Q: The target is an ArdA-like antirestriction protein: MTHIENDRDVLDVRDLIERYEALRSELDDLTDLLGELRGSGGDHQWEGDWFPVTLIRDSYFQDYAQEMAEDIGAISGDASWPKNHIDWESAAQELQIDYSSVEFDGTTYWYR

The starting binder is an antibody Fv: VH: EVKLQESGPSLVKPSQTLSLTCSVTGDSFSLQTWSWIRQFPGNRLEYMGFVDFVGEALYNPSLKSRISITRDTSKNQYYLDLNSVTTEDTAVYYCANSGLRYWGQGTTVTVSS VL: DIELTQSPATLSVTPGNSVSISCRASQSVLDPRGSRRLFWYQQKSHESPRLLIKYASTLFSGIPSRFSGSGSGTDFTLSINSVETEDLAVYFCQQNVRLPRTFGGGTKLEIK

Predicted structure:
């Protein structure tokens, strides 16, 4: 969907209507997502309710788990061995026990 | 092998803050997520929340505004504070790891005048 | 919240016979990766809960093979084949697919 800027001498109203409908659809999707997230968390608040801080795309969660393990010192980040022999799929599944999932725009995200 | 031990007062007066400590041995404390669970008279279990390995907490929404879970990695301890308690908070309080594989023995807390 | 309803509340059995304990979830406990995030715990008198079954059907390390789990979506069963006297306990199901994590009300197994 393209944006419409107010720098043209002639505007097509059909383009404005299409843009309006697209924005309304996006707002509805965000409203549904925020409604599902509302009440979760413990540190972040919006409108007086808890909300998660981070949504992690499902396709990235395995890389996220490895980055987390390195960042907290559970594994060294300095060398590829032995981290390139770890079953990261299984390790990520274990980490996911603390996460919930949500669907947004056809994509699964993990949050807590 | 991970070992967890709850400690704190067994009697708390209504409207006060219930404060408990969990001491953890036998694993890398700072690398795990640590939970609190309570069990009411009549066996009902309620998951209260956790504190993760970066010190961020997540809570059961039913305890909103009353609960705080924190940790001290230098002491291998994490803590539960539950504010404004009533007799309905009388329970056995357990600490556990995030996967609920390792549990402490539990500590009974009675809220009574 | 996902409500877990266990039945029966109390069960009495002669050693050597088999029993089944039901857990019904108010919503599916299947996560987007196909894991059934339903767990079974045993709690003997004056003890903390002990994990028996993870992910609906996977026996936890050190648990006797007479314990097994099955089920799908919203309906789950813990089975104890050839019950022994040490199986006297309260049994709980637990889900962690959606926050808050919730437990079933428990099933008390009595041994004659």
């Amino acid at each position: 969907m393209t944006h419409i800027e107010n720098d043209r001498d002639v505007l097509d109203v059909r383009d404005l209507i299409e843009r309006y409908e697209a924005l309304r659809s996006e707002l509805d999707d965000l409203t549904d997502l925020l409604g599902e997230l509302r009440g979760s968390g413990g540190d972040h608040q919006w409108e007086g309710d808890w909300f998660p801080v981070t949504l992690i795309r499902d396709s990235y969660f395995q890389d996220y788990a490895q980055e987390m393990a390195e960042d907290i010192g559970a594994i060294s980040g300095d060398a590829s061995w032995p981290k390139n022999h770890i079953d990261w799929e299984s390790a990520a599944q274990e980490l996911q026990i603390d996460y919930s999932s949500v669907e947004f725009d056809g994509t699964t995200y993990w949050y807590r | 092998e991970v070992k967890l031990q709850e400690s704190g007062p067994s009697l708390v007066k209504p409207s006060q803050t219930l404060s408990l400590t969990c001491s953890v041995t036998g694993d890398s404390f700072s690398l795990q997520t640590w939970s609190w669970i309570r069990q009411f008279p009549g066996n009902r279990l309620e998951y209260m929340g956790f504190v993760d390995f970066v010190g961020e907490a997540l809570y059961n929404p039913s305890l909103k505004s009353r609960i705080s879970i924190t940790r001290d990695t230098s002491k291998n301890q994490y803590y539960l504070d539950l504010n404004s308690v009533t007799t309905e908070d009388t329970a056995v309080y357990y600490c556990a790891n995030s996967g609920l594989r390792y549990w402490g023995q539990g500590t009974t807390v009675t809220v009574s005048s | 919240d996902i409500e877990l309803t266990q039945s029966p509340a109390t069960l009495s059995v002669t050693p050597g016979n088999s029993v089944s304990i039901s857990c019904r979830a108010s919503q599916s406990v299947l996560d987007p990766r196909g894991s059934r995030r339903l767990f079974w715990y045993q709690q003997k008198s004056h003890e903390s809960p002990r994990l028996l079954i993870k992910y609906a059907s996977t026996l936890f390390s050190g648990i006797p093979s007479r314990f097994s789990g099955s089920g799908s979506g919203t309906d789950f069963t813990l089975s104890i084949n050839s019950v022994e006297t040490e199986d006297l306990a309260v049994y709980f199901c637990q889900q962690n697919v959606r926050l808050p994590r919730t437990f079933g009300g428990g099933t008390k197994l009595e041994i004659k």

Where do they meet?

A: The heavy chain (HC) covers helical Met68, Ile72 and Leu95, the loop around Gly41, and Arg112. The light chain (LC) reaches Ile97 and Trp110, and both approach Asp98. Numbering is sequential along each chain, and residues without HC or LC are the target's. All structures and binding effects here are computed, not measured.

Q: HC Gln32 has no steady contact. Would you expect HC Q32L to destabilise the complex?

A: No, predicted stability stays about the same. Leucine reaches Leu95, apparently adding little, and the starting design remains the parent.

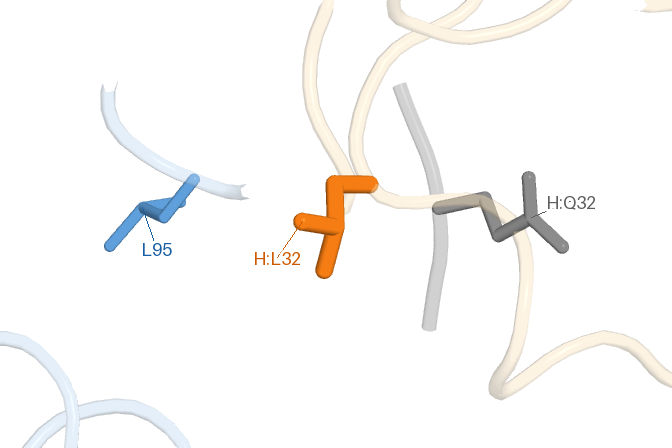
HC Q32L near Leu95, with the old side chain gray, the new orange and target residues blue. These views use one predicted model apiece and draw its polar contacts as dashes; the description keeps to bonds found in a majority of the models.

Q: HC Thr33 grazes Asp98 and Arg112, HC Leu58 lies against Gly41 and Arg112, and LC Arg37 hydrogen-bonds to the backbone of Gln96, Ile97 and Tyr99. Is binding likely reinforced by HC T33R + HC L58Q + LC R37I?

A: No, likely undermined, so the parent stays. The binder cannot be placed reliably. Isoleucine cannot supply those hydrogen bonds, and the new arginine may crowd Arg112.

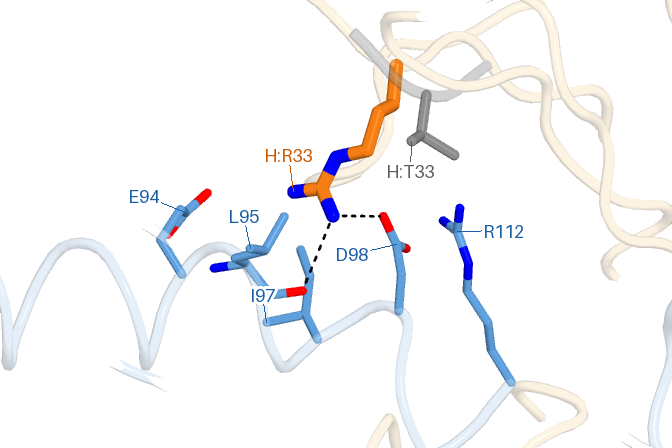
HC T33R with Glu94, Leu95, Ile97, Asp98 and Arg112.

Q: HC Phe53 rests on Met68, Ile72 and Leu95, and HC Ala57 bonds to Asp43 through its backbone. Could HC T33V + HC F53Y + HC A57T cost some grip?

A: No, the predicted grip tightens, making this the parent. HC Val33 nestles against Asp98 and Arg112, HC Tyr53 keeps Met68 and Ile72, and HC Thr57 adds hydrogen bonds to Gly42 and Asp43. Closer packing and the threonine hydroxyl may both help.

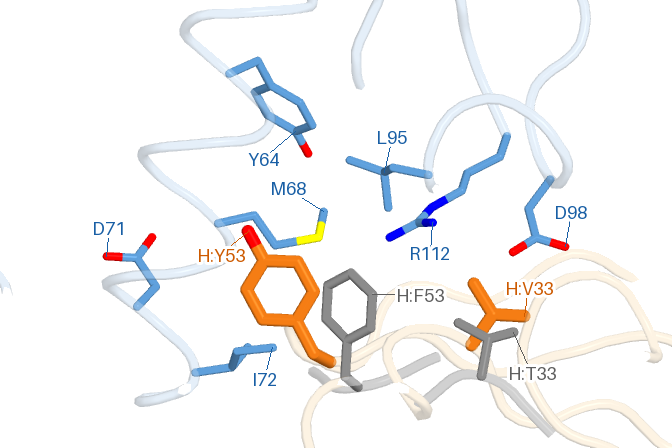
HC F53Y + HC T33V with Met68, Ile72, Asp98 and Arg112.

Q: HC Val33 now sits against Asp98 and Arg112. How does HC V33Y alter the interaction?

A: It is greatly diminished in the prediction, and valine stays. No dependable binding arrangement emerges, suggesting too little room for a ring.

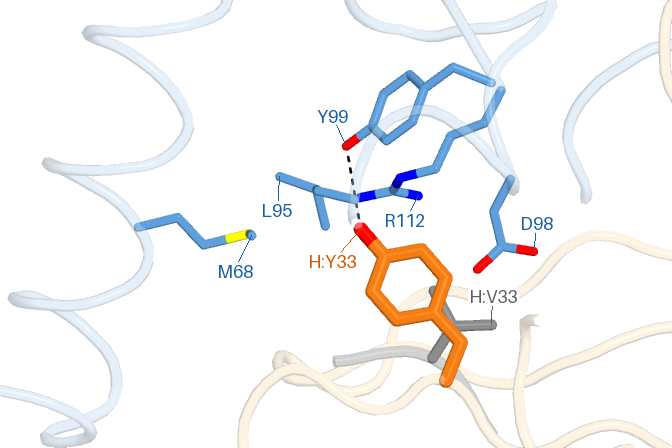
HC V33Y with Leu95, Asp98, Tyr99 and Arg112.

Q: LC Leu99 only brushes Ser40, Ser100 and Tyr111. Would you expect LC L99P to destabilise the complex?

A: No, the complex is likely stabilised, giving a new parent. Proline packs against all three, perhaps because its compact ring fits closely and stiffens the loop.

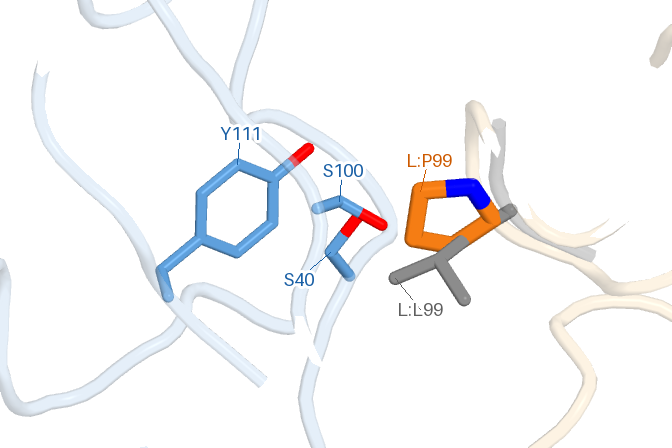
LC L99P with Ser40, Ser100 and Tyr111.

Q: HC Val54 and LC Pro100 lack steady contacts, HC Glu56 skims Asp43 and Thr54, and LC Arg98 salt-bridges Glu36. Is binding likely reinforced by HC V54Y + HC E56N + LC R98K + LC P100V?

A: Yes, likely reinforced, and all four are carried forward. HC Tyr54 covers Met68, Asp71 and Ile72 and hydrogen-bonds to Asp71, while HC Asn56 removes a negative charge beside Asp43. Either could help. LC Lys98 loses the salt bridge, and LC Val100 makes no lasting contact.

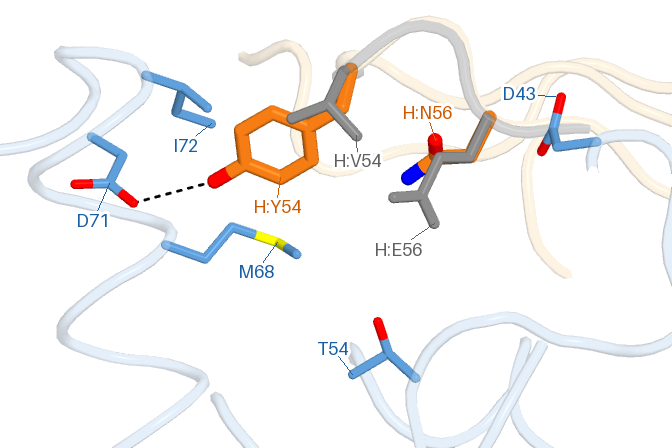
HC V54Y + HC E56N with Asp43, Thr54, Met68, Asp71 and Ile72.

Q: LC Arg33 salt-bridges Asp58 and leans on Trp110, while HC Val33 and LC Pro99 retain their packing. Could HC V33A + LC R33S + LC P99F cost some grip?

A: Yes, the predicted grip loosens sharply, so the parent stands. HC Ala33 and LC Ser33 seem too short to do more than graze the target, and LC Phe99 keeps only Ser40.

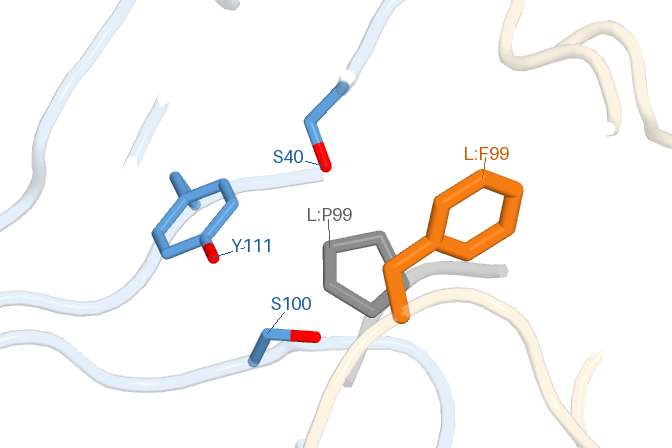
LC P99F with Ser40, Ser100 and Tyr111.

Q: HC Ser30 grazes Ile72, HC Tyr53 rests on it, and HC Phe50 lies against Arg112. How does HC S30N + HC V33I + HC F50L + HC Y53M alter the interaction?

A: It is predicted to diminish, and the candidate is dropped. HC Asn30 bonds to Ile72's backbone and HC Met53 adds Met68, but HC Ile33 and HC Leu50 both lose Arg112. Leaving that arginine less covered may be the cost.

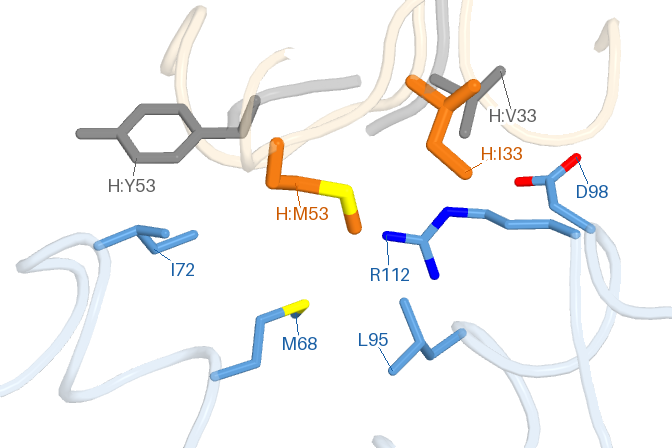
HC Y53M + HC V33I with Met68, Ile72, Asp98 and Arg112.

Q: HC Gly99 bonds to Asp98 through its backbone, and LC Asp31 touches Trp110. Would you expect HC F50Y + HC Y53L + HC G99S + LC D31I to destabilise the complex?

A: Yes, it is likely much less stable, so the parent stays. HC Tyr50, HC Leu53 and LC Ile31 keep their partners, but HC Ser99 trades the Asp98 bond for contact with Ile97. HC Arg101 also loses its Glu94 salt bridge. A side chain replacing glycine might distort this loop.

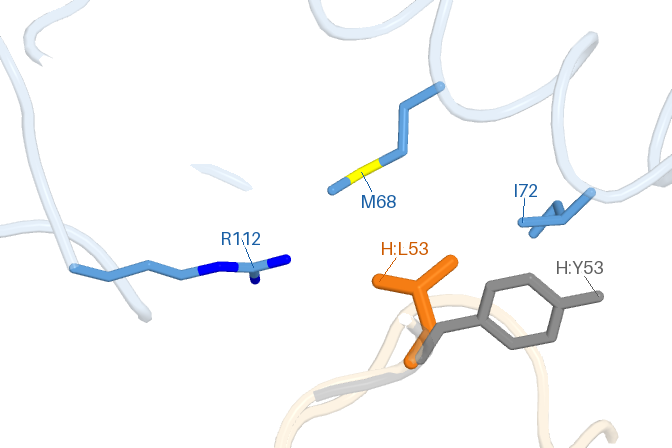
HC Y53L with Met68, Ile72 and Arg112.

Q: HC Ser98 hydrogen-bonds to Asp98, HC Tyr54 to Asp71, and HC Thr57 to Gly42 and Asp43. Is binding likely reinforced by HC F50H + HC Y54S + HC T57W + HC S98V?

A: No, likely badly undermined, and none is kept. All those bonds vanish, and HC His50 hardly reaches Arg112. HC Trp57 and HC Val98 still touch the target, but packing apparently cannot replace so much polar contact.

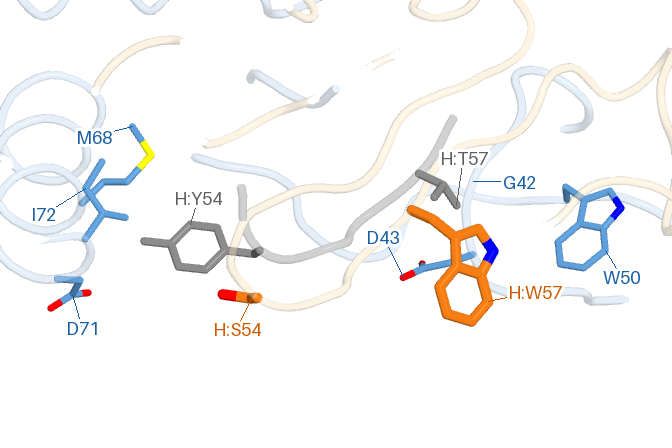
HC T57W + HC Y54S with Gly42, Asp43, Met68, Asp71 and Ile72.

Q: HC Tyr59 bonds to Gly41's backbone and covers Gly42 and Trp50, while HC Arg101 pairs with Glu94. Could HC T57K + HC Y59S + HC R101K + LC D31M cost some grip?

A: No, the predicted grip stays much as before, and the parent is retained. HC Lys57 and HC Ser59 keep only backbone bonds, to Asp43 and Gly41. HC Lys101 preserves the salt bridge, and LC Met31 adds Ser100 and Ser101, possibly offsetting the losses.

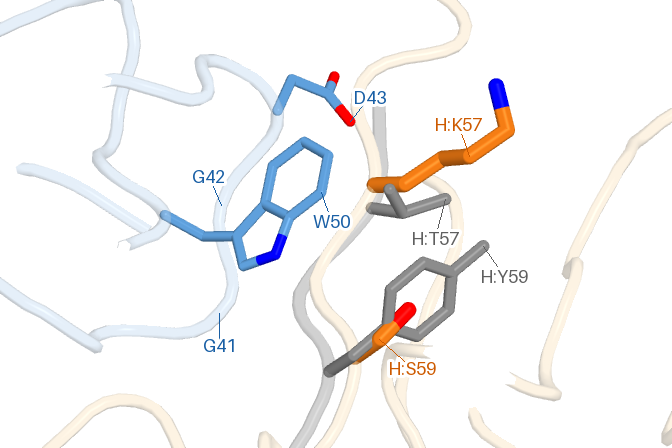
HC T57K + HC Y59S with Gly41, Gly42, Asp43 and Trp50.

Q: HC Leu58 now touches Ser40, and LC Pro32 sits on Ser101, Thr108 and Trp110. How does HC L58G + HC R101G + LC P32L alter the interaction?

A: The prediction leaves it essentially unaltered, so the parent stands. The glycines give up Ser40 and Glu94. LC Leu32 leaves Trp110 but spreads along Ser101 to Glu103, and its freed backbone NH may explain a new bond to Ser101. Gains and losses perhaps cancel.

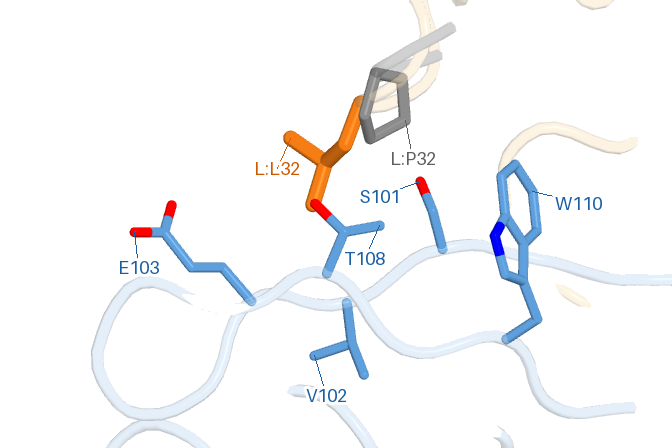
LC P32L with Ser101, Val102, Glu103, Thr108 and Trp110.

Q: Would you expect HC Y59R + HC R101I + LC R33Y + LC P99S, at positions touching Trp50, Glu94, Asp58 and Tyr111 respectively, to destabilise the complex?

A: Yes, it is likely destabilised, and the parent stays. HC Arg59 pairs with Asp43, LC Tyr33 hydrogen-bonds to Asp58 and LC Ser99 to Ser100. That apparently cannot repay the lost Glu94 and Asp58 salt bridges and packing on Trp50 and Tyr111.

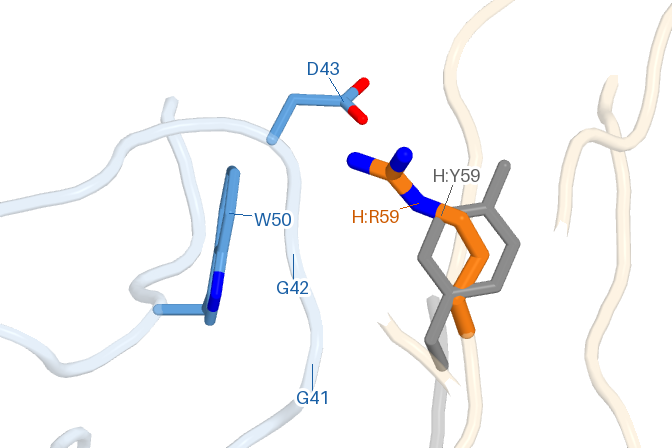
HC Y59R with Gly41, Gly42, Asp43 and Trp50.

Q: HC Tyr54 covers Met68, Asp71 and Ile72, LC Asn96 bonds to Ile97's backbone, and LC Arg101 grazes Asp98. Is binding likely reinforced by HC Y54R + LC N96S + LC R101N?

A: No, likely undermined, so these are discarded. HC Arg54 salt-bridges Asp71 but abandons the hydrophobic pair, LC Ser96 loses its bond, and LC Asn101 has no steady partner. Charge pairing alone seems insufficient here.

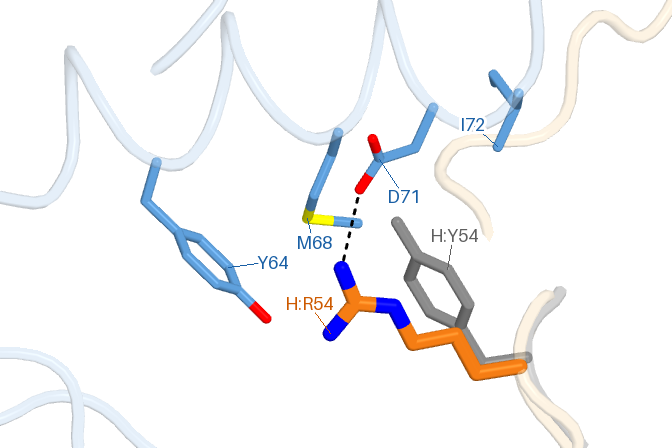
HC Y54R with Tyr64, Met68, Asp71 and Ile72.

Q: HC Asn56 just skims Asp43. Could HC N56F cost some grip?

A: No, the predicted grip is about the same, and asparagine stays. The ring lies against Asp43 and Val53 without evident benefit, which the contacts do not explain.

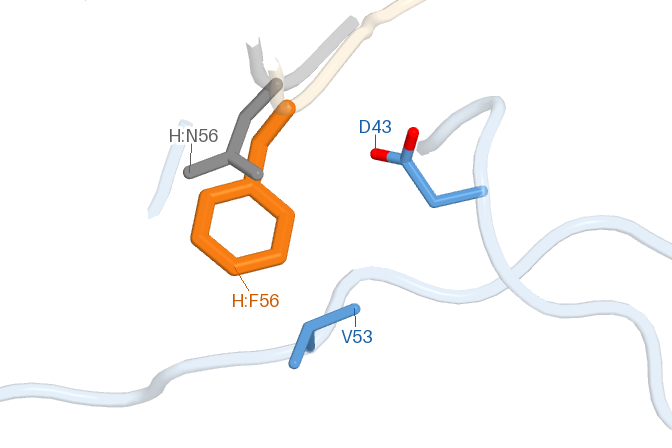
HC N56F with Asp43 and Val53.

Q: Which design is best overall?

A: The parent carrying HC T33V + F53Y + V54Y + E56N + A57T and LC R98K + L99P + P100V. Its predicted binding is far better than the start's, with moderate confidence in the interface.

Its sequence is: VH: EVKLQESGPSLVKPSQTLSLTCSVTGDSFSLQVWSWIRQFPGNRLEYMGFVDYYGNTLYNPSLKSRISITRDTSKNQYYLDLNSVTTEDTAVYYCANSGLRYWGQGTTVTVSS VL: DIELTQSPATLSVTPGNSVSISCRASQSVLDPRGSRRLFWYQQKSHESPRLLIKYASTLFSGIPSRFSGSGSGTDFTLSINSVETEDLAVYFCQQNVKPVRTFGGGTKLEIK

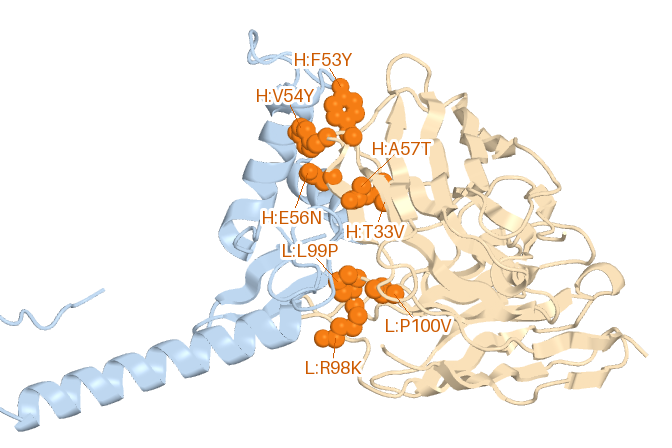
The final complex, with the target pale blue, the binder pale orange and mutated side chains as orange spheres.

Q: What does this target want from a binder?

A: The predictions favor compact valine at HC 33, against Asp98 and Arg112, and proline at LC 99, against Ser40, Ser100 and Tyr111. Single mutations support those choices.

Grouped mutations suggest the rest: phenylalanine at HC 50 on Arg112, and tyrosines at HC 53 and 54 over the Met68–Ile72 helix. Hydrogen bonds come from HC Thr57 to the Gly42 loop, HC Ser98 and HC Gly99 to Asp98, and LC Arg37 and LC Asn96 to backbone around Ile97. LC Arg33 complements Asp58.

The predictions argue against bulk at HC 33 and against trading snug packing for new charge pairs, while extra hydrophobic contact at HC 32 or 56 brings little.